Interviewer: The target is a cupin type-2 domain-containing protein: MESKAKETQTRPREIVRVLYDYELKSAPGKSIIALELEYPPNGFTPPHRHGGATVMALVTEGHILSGMNGNPPKVYEVGESFIEQPGCHHTVGETNSQHKRAKAIAVFFVDTEVVRQGYEGLTILDKGW

The starting nanobody is: EVQLVESGGGLVQPGGSLRLSCAASGFTFSSYLMGWFRQAPGQEREFVAWISPQGSRTYYSDSAKGRFTISRDNAKNTVYLQMNSLKPEDTGVYFCAKITYNLDPTRWYLSWGQGTQVTVSS

This is the structural model for those sequences.
Amino acid sequence: MESKAKETQTRPREIVRVLYDYELKSAPGKSIIALELEYPPNGFTPPHRHGGATVMALVTEGHILSGMNGNPPKVYEVGESFIEQPGCHHTVGETNSQHKRAKAIAVFFVDTEVVRQGYEGLTILDKGW
Amino acid sequence: EVQLVESGGGLVQPGGSLRLSCAASGFTFSSYLMGWFRQAPGQEREFVAWISPQGSRTYYSDSAKGRFTISRDNAKNTVYLQMNSLKPEDTGVYFCAKITYNLDPTRWYLSWGQGTQVTVSS
């Protein structure tokens, strides 16, 4: 019996690493988590949410096409940022290039309990992904 | 080229202690989540512990809690596992790992070394 992996086979996914994890003394029970996202050429993130977190993303390399909450997506260049408020549905997230990678730093303001057992709770992919 | 070299394994009696080390090169060590995994003969490799890039957050499997301590020295590009109160069930090959992932919570991408043998027996 063959086991199937659930993922998009034609486009590469983002590569994520945890850069920083700080509990906030000025806001007890909250943490700042910084992730670096790398999109290979033609890379993408499926539609997702970040629950109750606030997320600010800053483009650090290349160009990222990003769209939220059914709004038309926009292209973000190096030095530009966008914000995902609590409950935001991040519907489009991808490099805007078939030939060049893109990178962003995503800074999460999140309840510490969300990350107590790992970082998987930071992102909730839409059903089917 | 990522290289991870585990050391510090050996034969120890139940109740004893060992300290494992993992020397890392080929990547910016201080910017990665690092972990320890282990594999007993005939079993799948299982999670033991991980540590955040600055060392501020750690997480342990149920079997490791209270007995094992993960730590790191970013100036030496080294991650450690202090293992106390060792039991025969802790026997296996221990691997350190550089951990990345995509945002699918079922998909960790692990780079790891050749491992170091830990044997706990009388």
């Amino acid at each position: 019996m063959e086991s199937k992996a659930k993922e998009t086979q034609t486009r590469p996914r983002e590569i994520v690493r945890v850069l920083y994890d700080y509990e906030l003394k000025s806001a007890p029970g909250k943490s700042i988590i910084a992730l670096e996202l790398e999109y290979p050429p033609n890379g993408f993130t499926p539609p997702h949410r970040h629950g109750g977190a606030t997320v600010m993303a800053l483009v650090t390399e290349g160009h990222i096409l990003s769209g939220m909450n059914g709004n038309p997506p926009k292209v973000y260049e190096v030095g530009e940022s966008f914000i995902e408020q609590p409950g935001c549905h991040h519907t489009v997230g991808e490099t805007n290039s078939q030939h060049k990678r893109a990178k962003a730093i995503a800074v999460f303001f999140v309840d510490t309990e969300v990350v107590r057992q790992g970082y998987e709770g930071l992102t909730i992919l839409d059903k089917g992904w | 080229e990522v290289q991870l070299v585990e050391s510090g394994g050996g034969l120890v009696q139940p109740g004893g202690s060992l300290r494992l080390s993992c020397a890392a090169s080929g990547f910016t060590f201080s910017s990665y989540l690092m972990g320890w995994f282990r594999q007993a003969p005939g079993q799948e490799r299982e999670f033991v512990a991980w540590i955040s890039p600055q060392g501020s957050r750690t997480y342990y499997s149920d079997s490791a809690k209270g007995r094992f301590t993960i730590s790191r020295d970013n100036a030496k590009n080294t991650v450690y596992l202090q293992m106390n109160s060792l039991k025969p069930e802790d026997t296996g090959v221990y691997f350190c790992a550089k951990i990345t992932y995509n945002l699918d919570p079922t998909r960790w991408y692990l780079s790891w070394g050749q491992g170091t043998q830990v044997t706990v027996s009388s």

Designer: Every structure and effect on binding here comes from computation, not experiment.

Interviewer: Numbering each chain sequentially, the first variant has leucine in place of binder Pro53, which touches target Val18 and Leu19, and arginine in place of Asn102, which touches target Arg13 and Glu14. Does it bind more poorly, as my colleague thinks?

Designer: Yes, the prediction agrees, so the starting design remains the baseline. No reliable bound structure emerges, and neither mutation can be blamed alone.

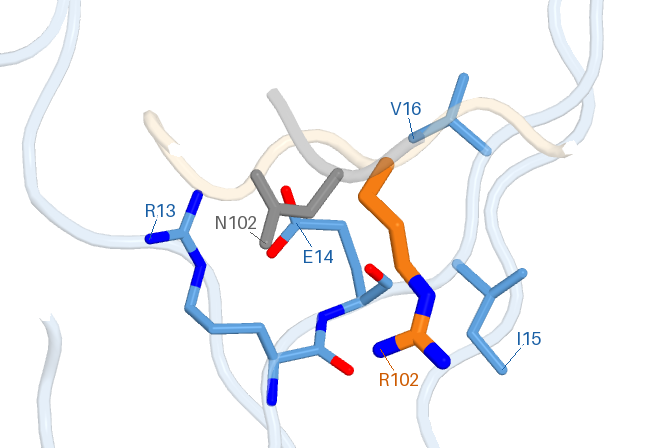
Arginine in place of Asn102, overlaid on the earlier pose, with the old side chain gray, the new orange, and target Arg13, Glu14, Ile15 and Val16 blue. Each close-up shows one of several predicted models, with close polar atoms joined by dashes; the description keeps to bonds found in a majority of the models.

Interviewer: Take threonine in place of that same Asn102, plus glutamate in place of Arg107, which forms a salt bridge with target Glu7. Does that hurt?

Designer: Yes, it hurts predicted binding. The pose is uncertain. Glutamate might repel Glu7, but the two mutations aren't separated.

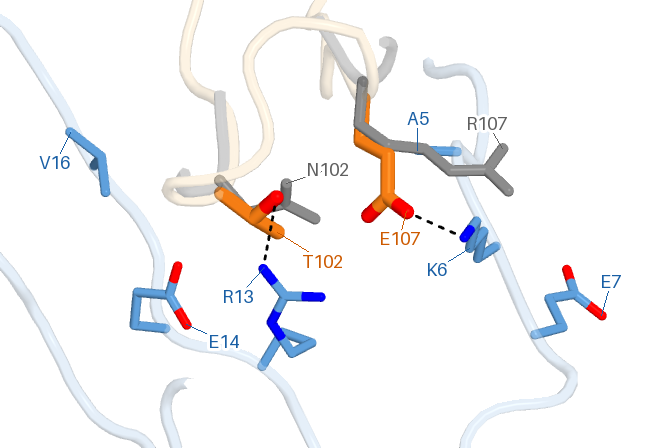
Threonine in place of Asn102 and glutamate in place of Arg107, with target Glu7, Arg13 and Glu14.

Interviewer: Binder Leu103 lies against target Glu14, Val16 and Thr123, its backbone hydrogen-bonded to Glu14. Is binding worse or better with aspartate there?

Designer: Worse, most likely, and the model cannot place the binder confidently. Aspartate probably loses nonpolar packing and brings a like charge near Glu14.

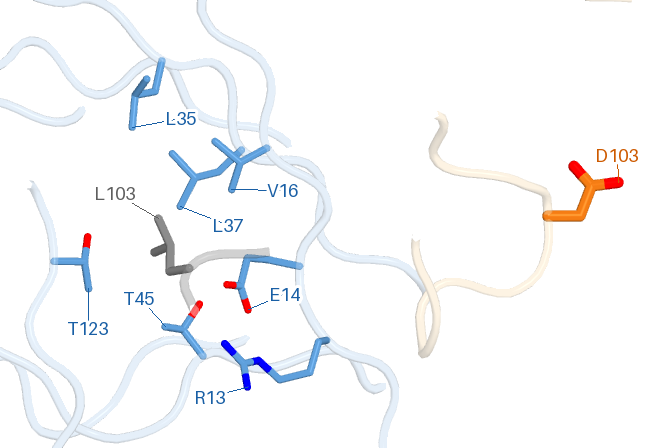
Aspartate in place of Leu103, overlaid on the earlier pose, with target Glu14, Val16 and Thr123.

Interviewer: Briefly, what about aspartate in place of Asn102, beside target Arg13 and Glu14?

Designer: It impairs predicted binding and leaves the contacts unresolved. The shape barely changes, so I suspect the charge, perhaps repelled by Glu14 despite the nearby arginine.

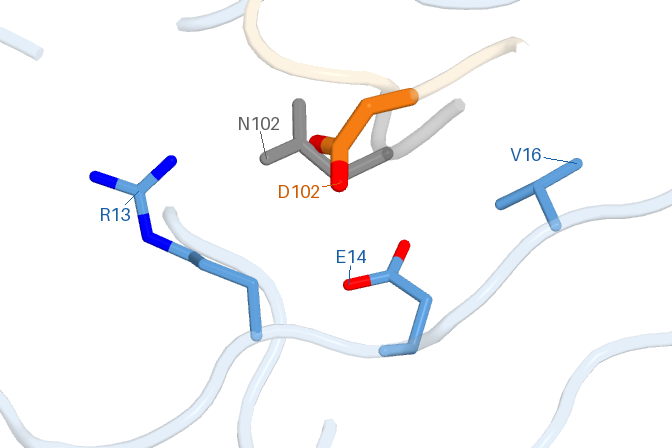
Aspartate in place of Asn102, with target Arg13, Glu14 and Val16.

Interviewer: Binder Gln54 hydrogen-bonds to the backbone of target Leu19 and touches Tyr20. Would aspartate there help or hurt?

Designer: Hurt, by the prediction. There is no dependable pose, but aspartate is shorter and cannot donate a hydrogen bond, so that backbone link may be lost.

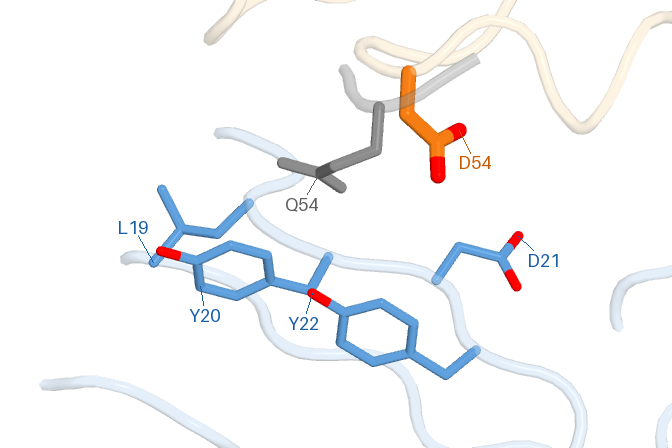
Aspartate in place of Gln54, with target Leu19 through Tyr22.

Interviewer: Binder Tyr101 pairs backbone to backbone with target Val16 and rests on Val16 and Val18. What would you expect methionine there to do?

Designer: Probably weaken binding, according to the model, which settles on no clear arrangement. A flexible chain may cover those valines less well than a flat ring.

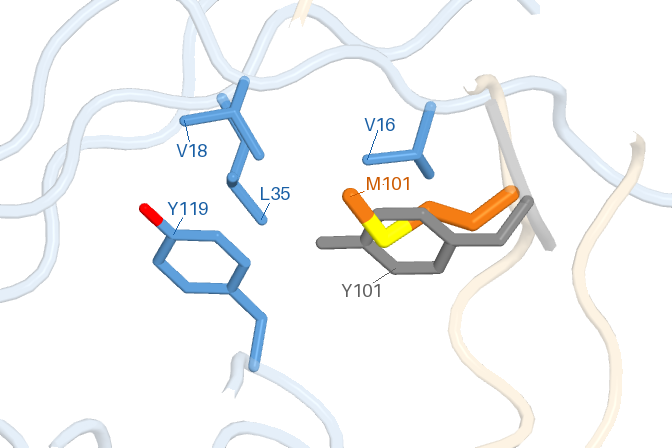
Methionine in place of Tyr101, with target Val16, Val18 and Tyr119.

Interviewer: My colleague expects poorer binding with tyrosine in place of Gln54, the partner of target Leu19 and Tyr20. Do you agree?

Designer: Yes, that is the prediction. The geometry is uncertain, but a rigid ring may be unable to reproduce glutamine's bond to the target backbone.

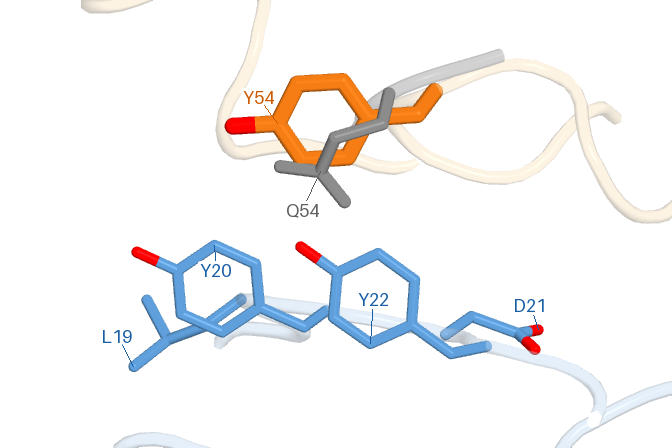
Tyrosine in place of Gln54, with target Leu19 through Tyr22.

Interviewer: Consider lysine in place of Leu33, which touches target Tyr119, with threonine in place of Arg107, the partner of target Glu7. Does that hurt?

Designer: Yes, modelled binding suffers, with no trustworthy structure to inspect. Putting charge into a nonpolar contact could be responsible, as could removing the salt bridge.

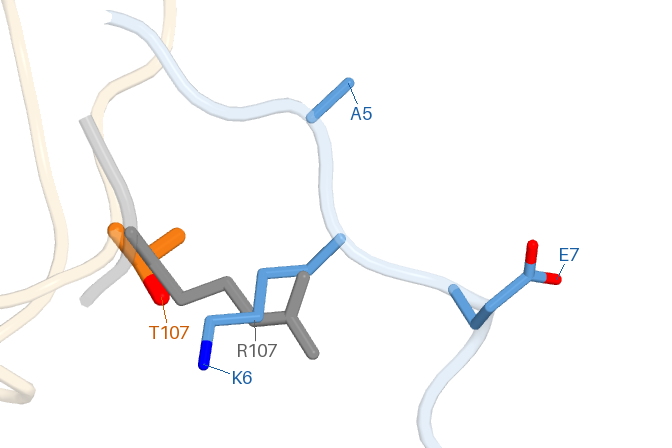
Threonine in place of Arg107, with target Ala5, Lys6 and Glu7.

Interviewer: Does binding get worse or better with arginine in place of Gln54, again at target Leu19 and Tyr20?

Designer: Most likely worse, with no convincing pose predicted. Acidic, aromatic and basic replacements all lose, which suggests that glutamine's length and neutral amide suit this stretch of backbone.

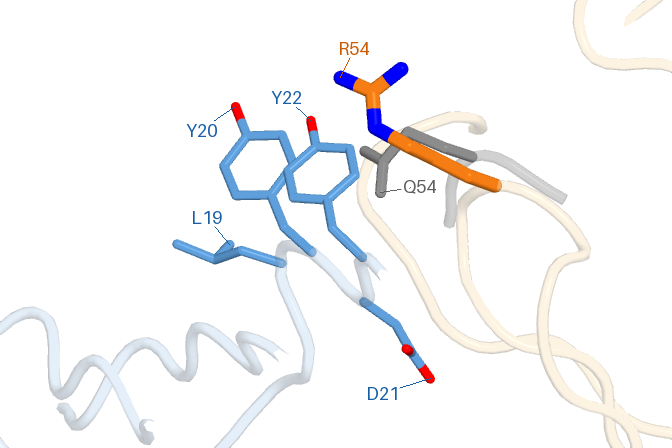
Arginine in place of Gln54, with target Leu19 through Tyr22.

Interviewer: In brief, aspartate in place of Tyr32, which leans on target Arg17?

Designer: It impairs computed binding, and the binder's placement is unclear. A salt bridge might seem attractive, but the arginine may be better served by a broad ring to lie against.

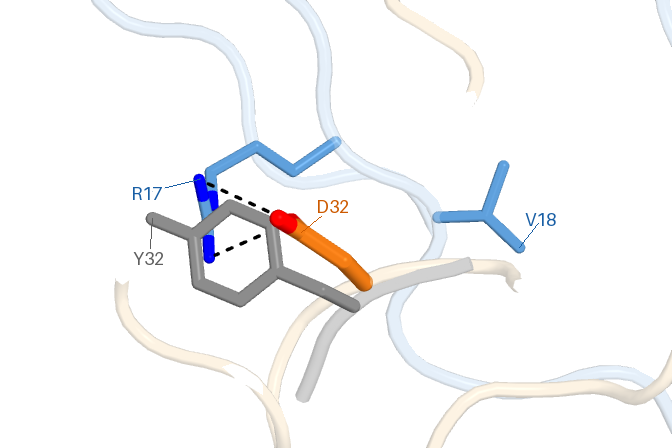
Aspartate in place of Tyr32, with target Arg17 and Val18.

Interviewer: Binder Arg57 forms salt bridges with target Asp21 and Glu23 and touches Val115. Would phenylalanine there help or hurt?

Designer: Hurt, the model says. Its new contacts can't be read reliably, but an uncharged ring cannot keep either bridge, which is the likely cost.

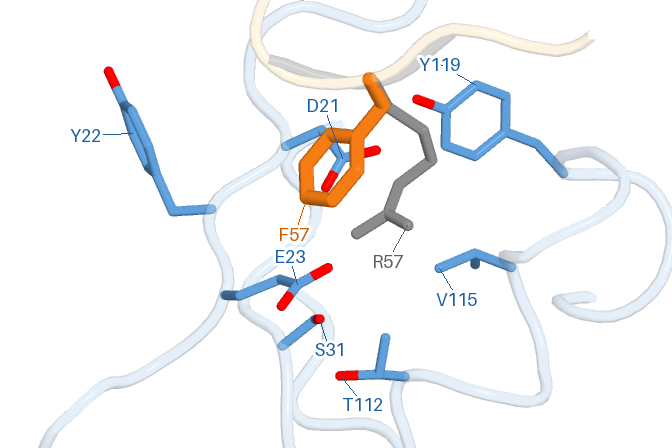
Phenylalanine in place of Arg57, overlaid on the earlier pose, with target Asp21, Glu23 and Val115.

Interviewer: What, if anything, do you expect from asparagine in place of Tyr59, which rests against target Gln117?

Designer: Much stronger predicted binding, and this becomes the baseline. Asn59 hydrogen-bonds to the backbone of Gln117, in a target loop. A small amide probably fits that exposed backbone better than a bulky ring does.

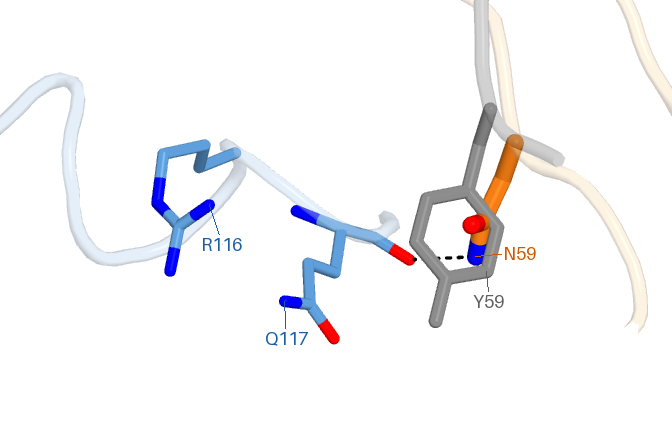
Asparagine in place of Tyr59, with target Arg116 and Gln117.

Interviewer: Next come phenylalanine in place of Tyr101, on target Val16 and Val18, and threonine in place of Asn102, by target Arg13 and Glu14. Is my colleague right to expect poorer binding than the baseline?

Designer: No, it is predicted to bind more strongly, and both mutations join Asn59 in the baseline. Phe101 keeps the backbone pairing and both valine contacts, while Thr102 touches only Arg13. Elsewhere, binder Thr100 gains contact with target Val16 and Arg17, and binder Leu103 with target His48.

The hydroxyl at 101 looks dispensable, though neither mutation earns the credit alone. Threonine at 102 also appears in a losing pair, so that loss need not be its doing.

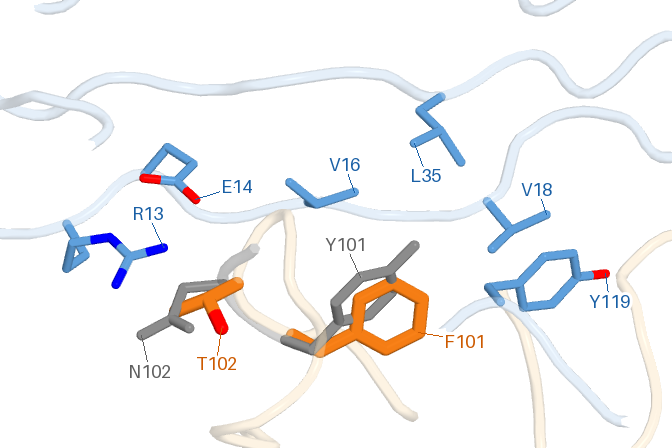
Phenylalanine in place of Tyr101 and threonine in place of Asn102, with target Arg13, Glu14, Val16 and Val18.

Interviewer: In this baseline, binder Asp104 forms a salt bridge with target Arg13, sits near the like-charged Glu14, and touches Thr123 and Leu125. Does proline in its place hurt?

Designer: No, it helps predicted binding and enters the baseline. Pro104 keeps the Thr123 and Leu125 contacts but gives up the bridge. Binder Leu103 gains a backbone hydrogen bond to target Arg13, while losing one to Thr123 and its contacts with target His48 and His50. Relieving the repulsion and stiffening the CDR3 loop may outweigh those losses.

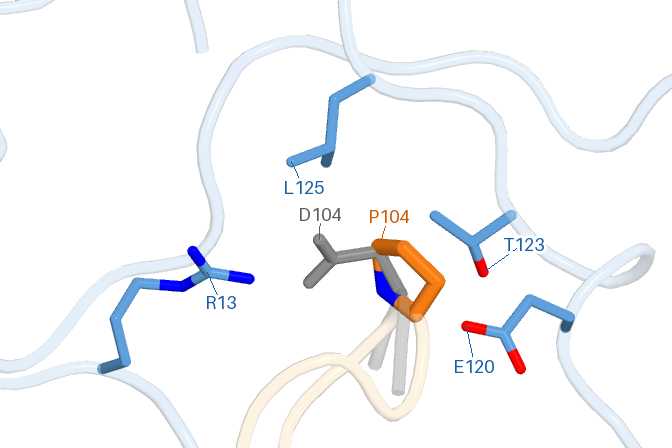
Proline in place of Asp104, with target Arg13, Thr123 and Leu125.

Interviewer: Binder Ser52 only grazes target Asp21 and Tyr119. Is binding worse or better with tyrosine there?

Designer: Far worse, the prediction says, so serine stays. Tyr52 contacts target Val18, Asp21 and Tyr119, hydrogen-bonding to the last two, and binder Pro104 reaches target Glu120. But binder Leu33 loses Val18 and Tyr119, and binder Ser31 now bonds to target Arg17 through its backbone instead. The ring may crowd out Leu33, although the contacts alone don't explain so large a drop.

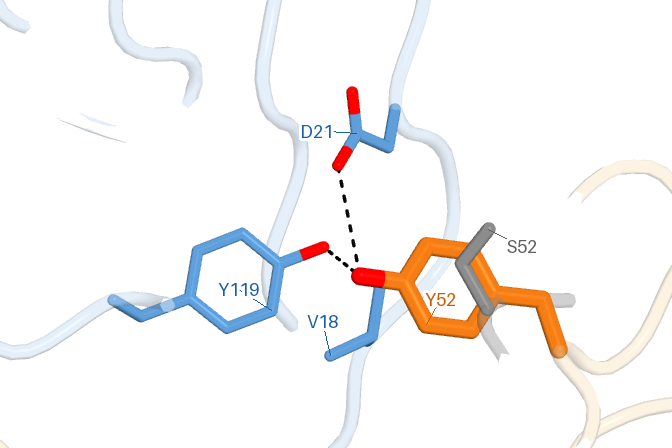
Tyrosine in place of Ser52, with target Val18, Asp21 and Tyr119.

Interviewer: What would you expect from tyrosine in place of Ser31, which hydrogen-bonds to target Arg17?

Designer: Probably weaker binding, as computed, so the baseline stands. The ring lies against Arg17 without the hydrogen bond, apparently a poor trade.

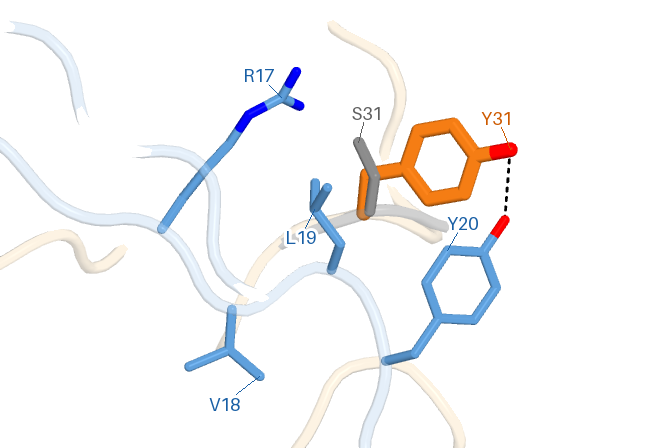
Tyrosine in place of Ser31, with target Arg17 through Tyr20.

Interviewer: Which design ranks highest overall?

Designer: The one carrying Asn59, Phe101, Thr102 and Pro104, which has a confidently modelled interface and far better predicted binding than the start: EVQLVESGGGLVQPGGSLRLSCAASGFTFSSYLMGWFRQAPGQEREFVAWISPQGSRTNYSDSAKGRFTISRDNAKNTVYLQMNSLKPEDTGVYFCAKITFTLPPTRWYLSWGQGTQVTVSS

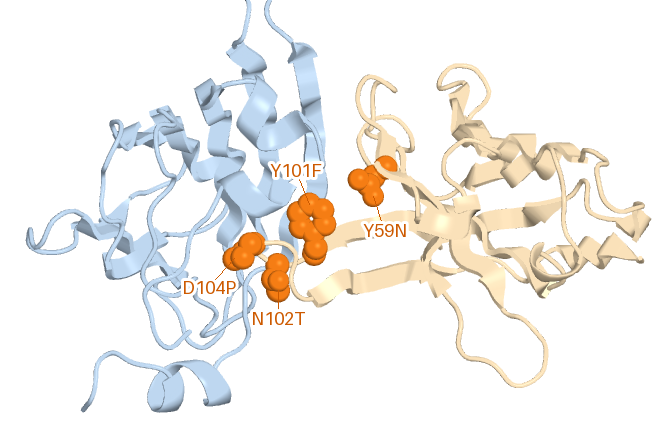
The whole final complex, target pale blue and binder pale orange, with side chains that differ from the start as orange spheres.

Interviewer: So what does this target want from a binder?

Designer: The predictions favor hydrogen bonds to its backbone, surrounded by nonpolar packing. In CDR3, that means an aromatic residue at 101 over target Val16 and Val18, leucine at 103 against target Val16, Leu35 and Leu37, and proline at 104 by target Thr123 and Leu125. Threonine suits 102, at least alongside Phe101.

In CDR2, they favor neutral amides at 54 and 59 for the target's backbone, and arginine at 57 for its Asp21 and Glu23. In CDR1, serine at 31 and a ring at 32 hold target Arg17, while leucine at 33 covers target Val18 and Tyr119.

They disfavor aspartate at 32, 54, 102, 103 and 104, and tyrosine at 31, 52, 54 and 59, even where the larger side chain adds contacts.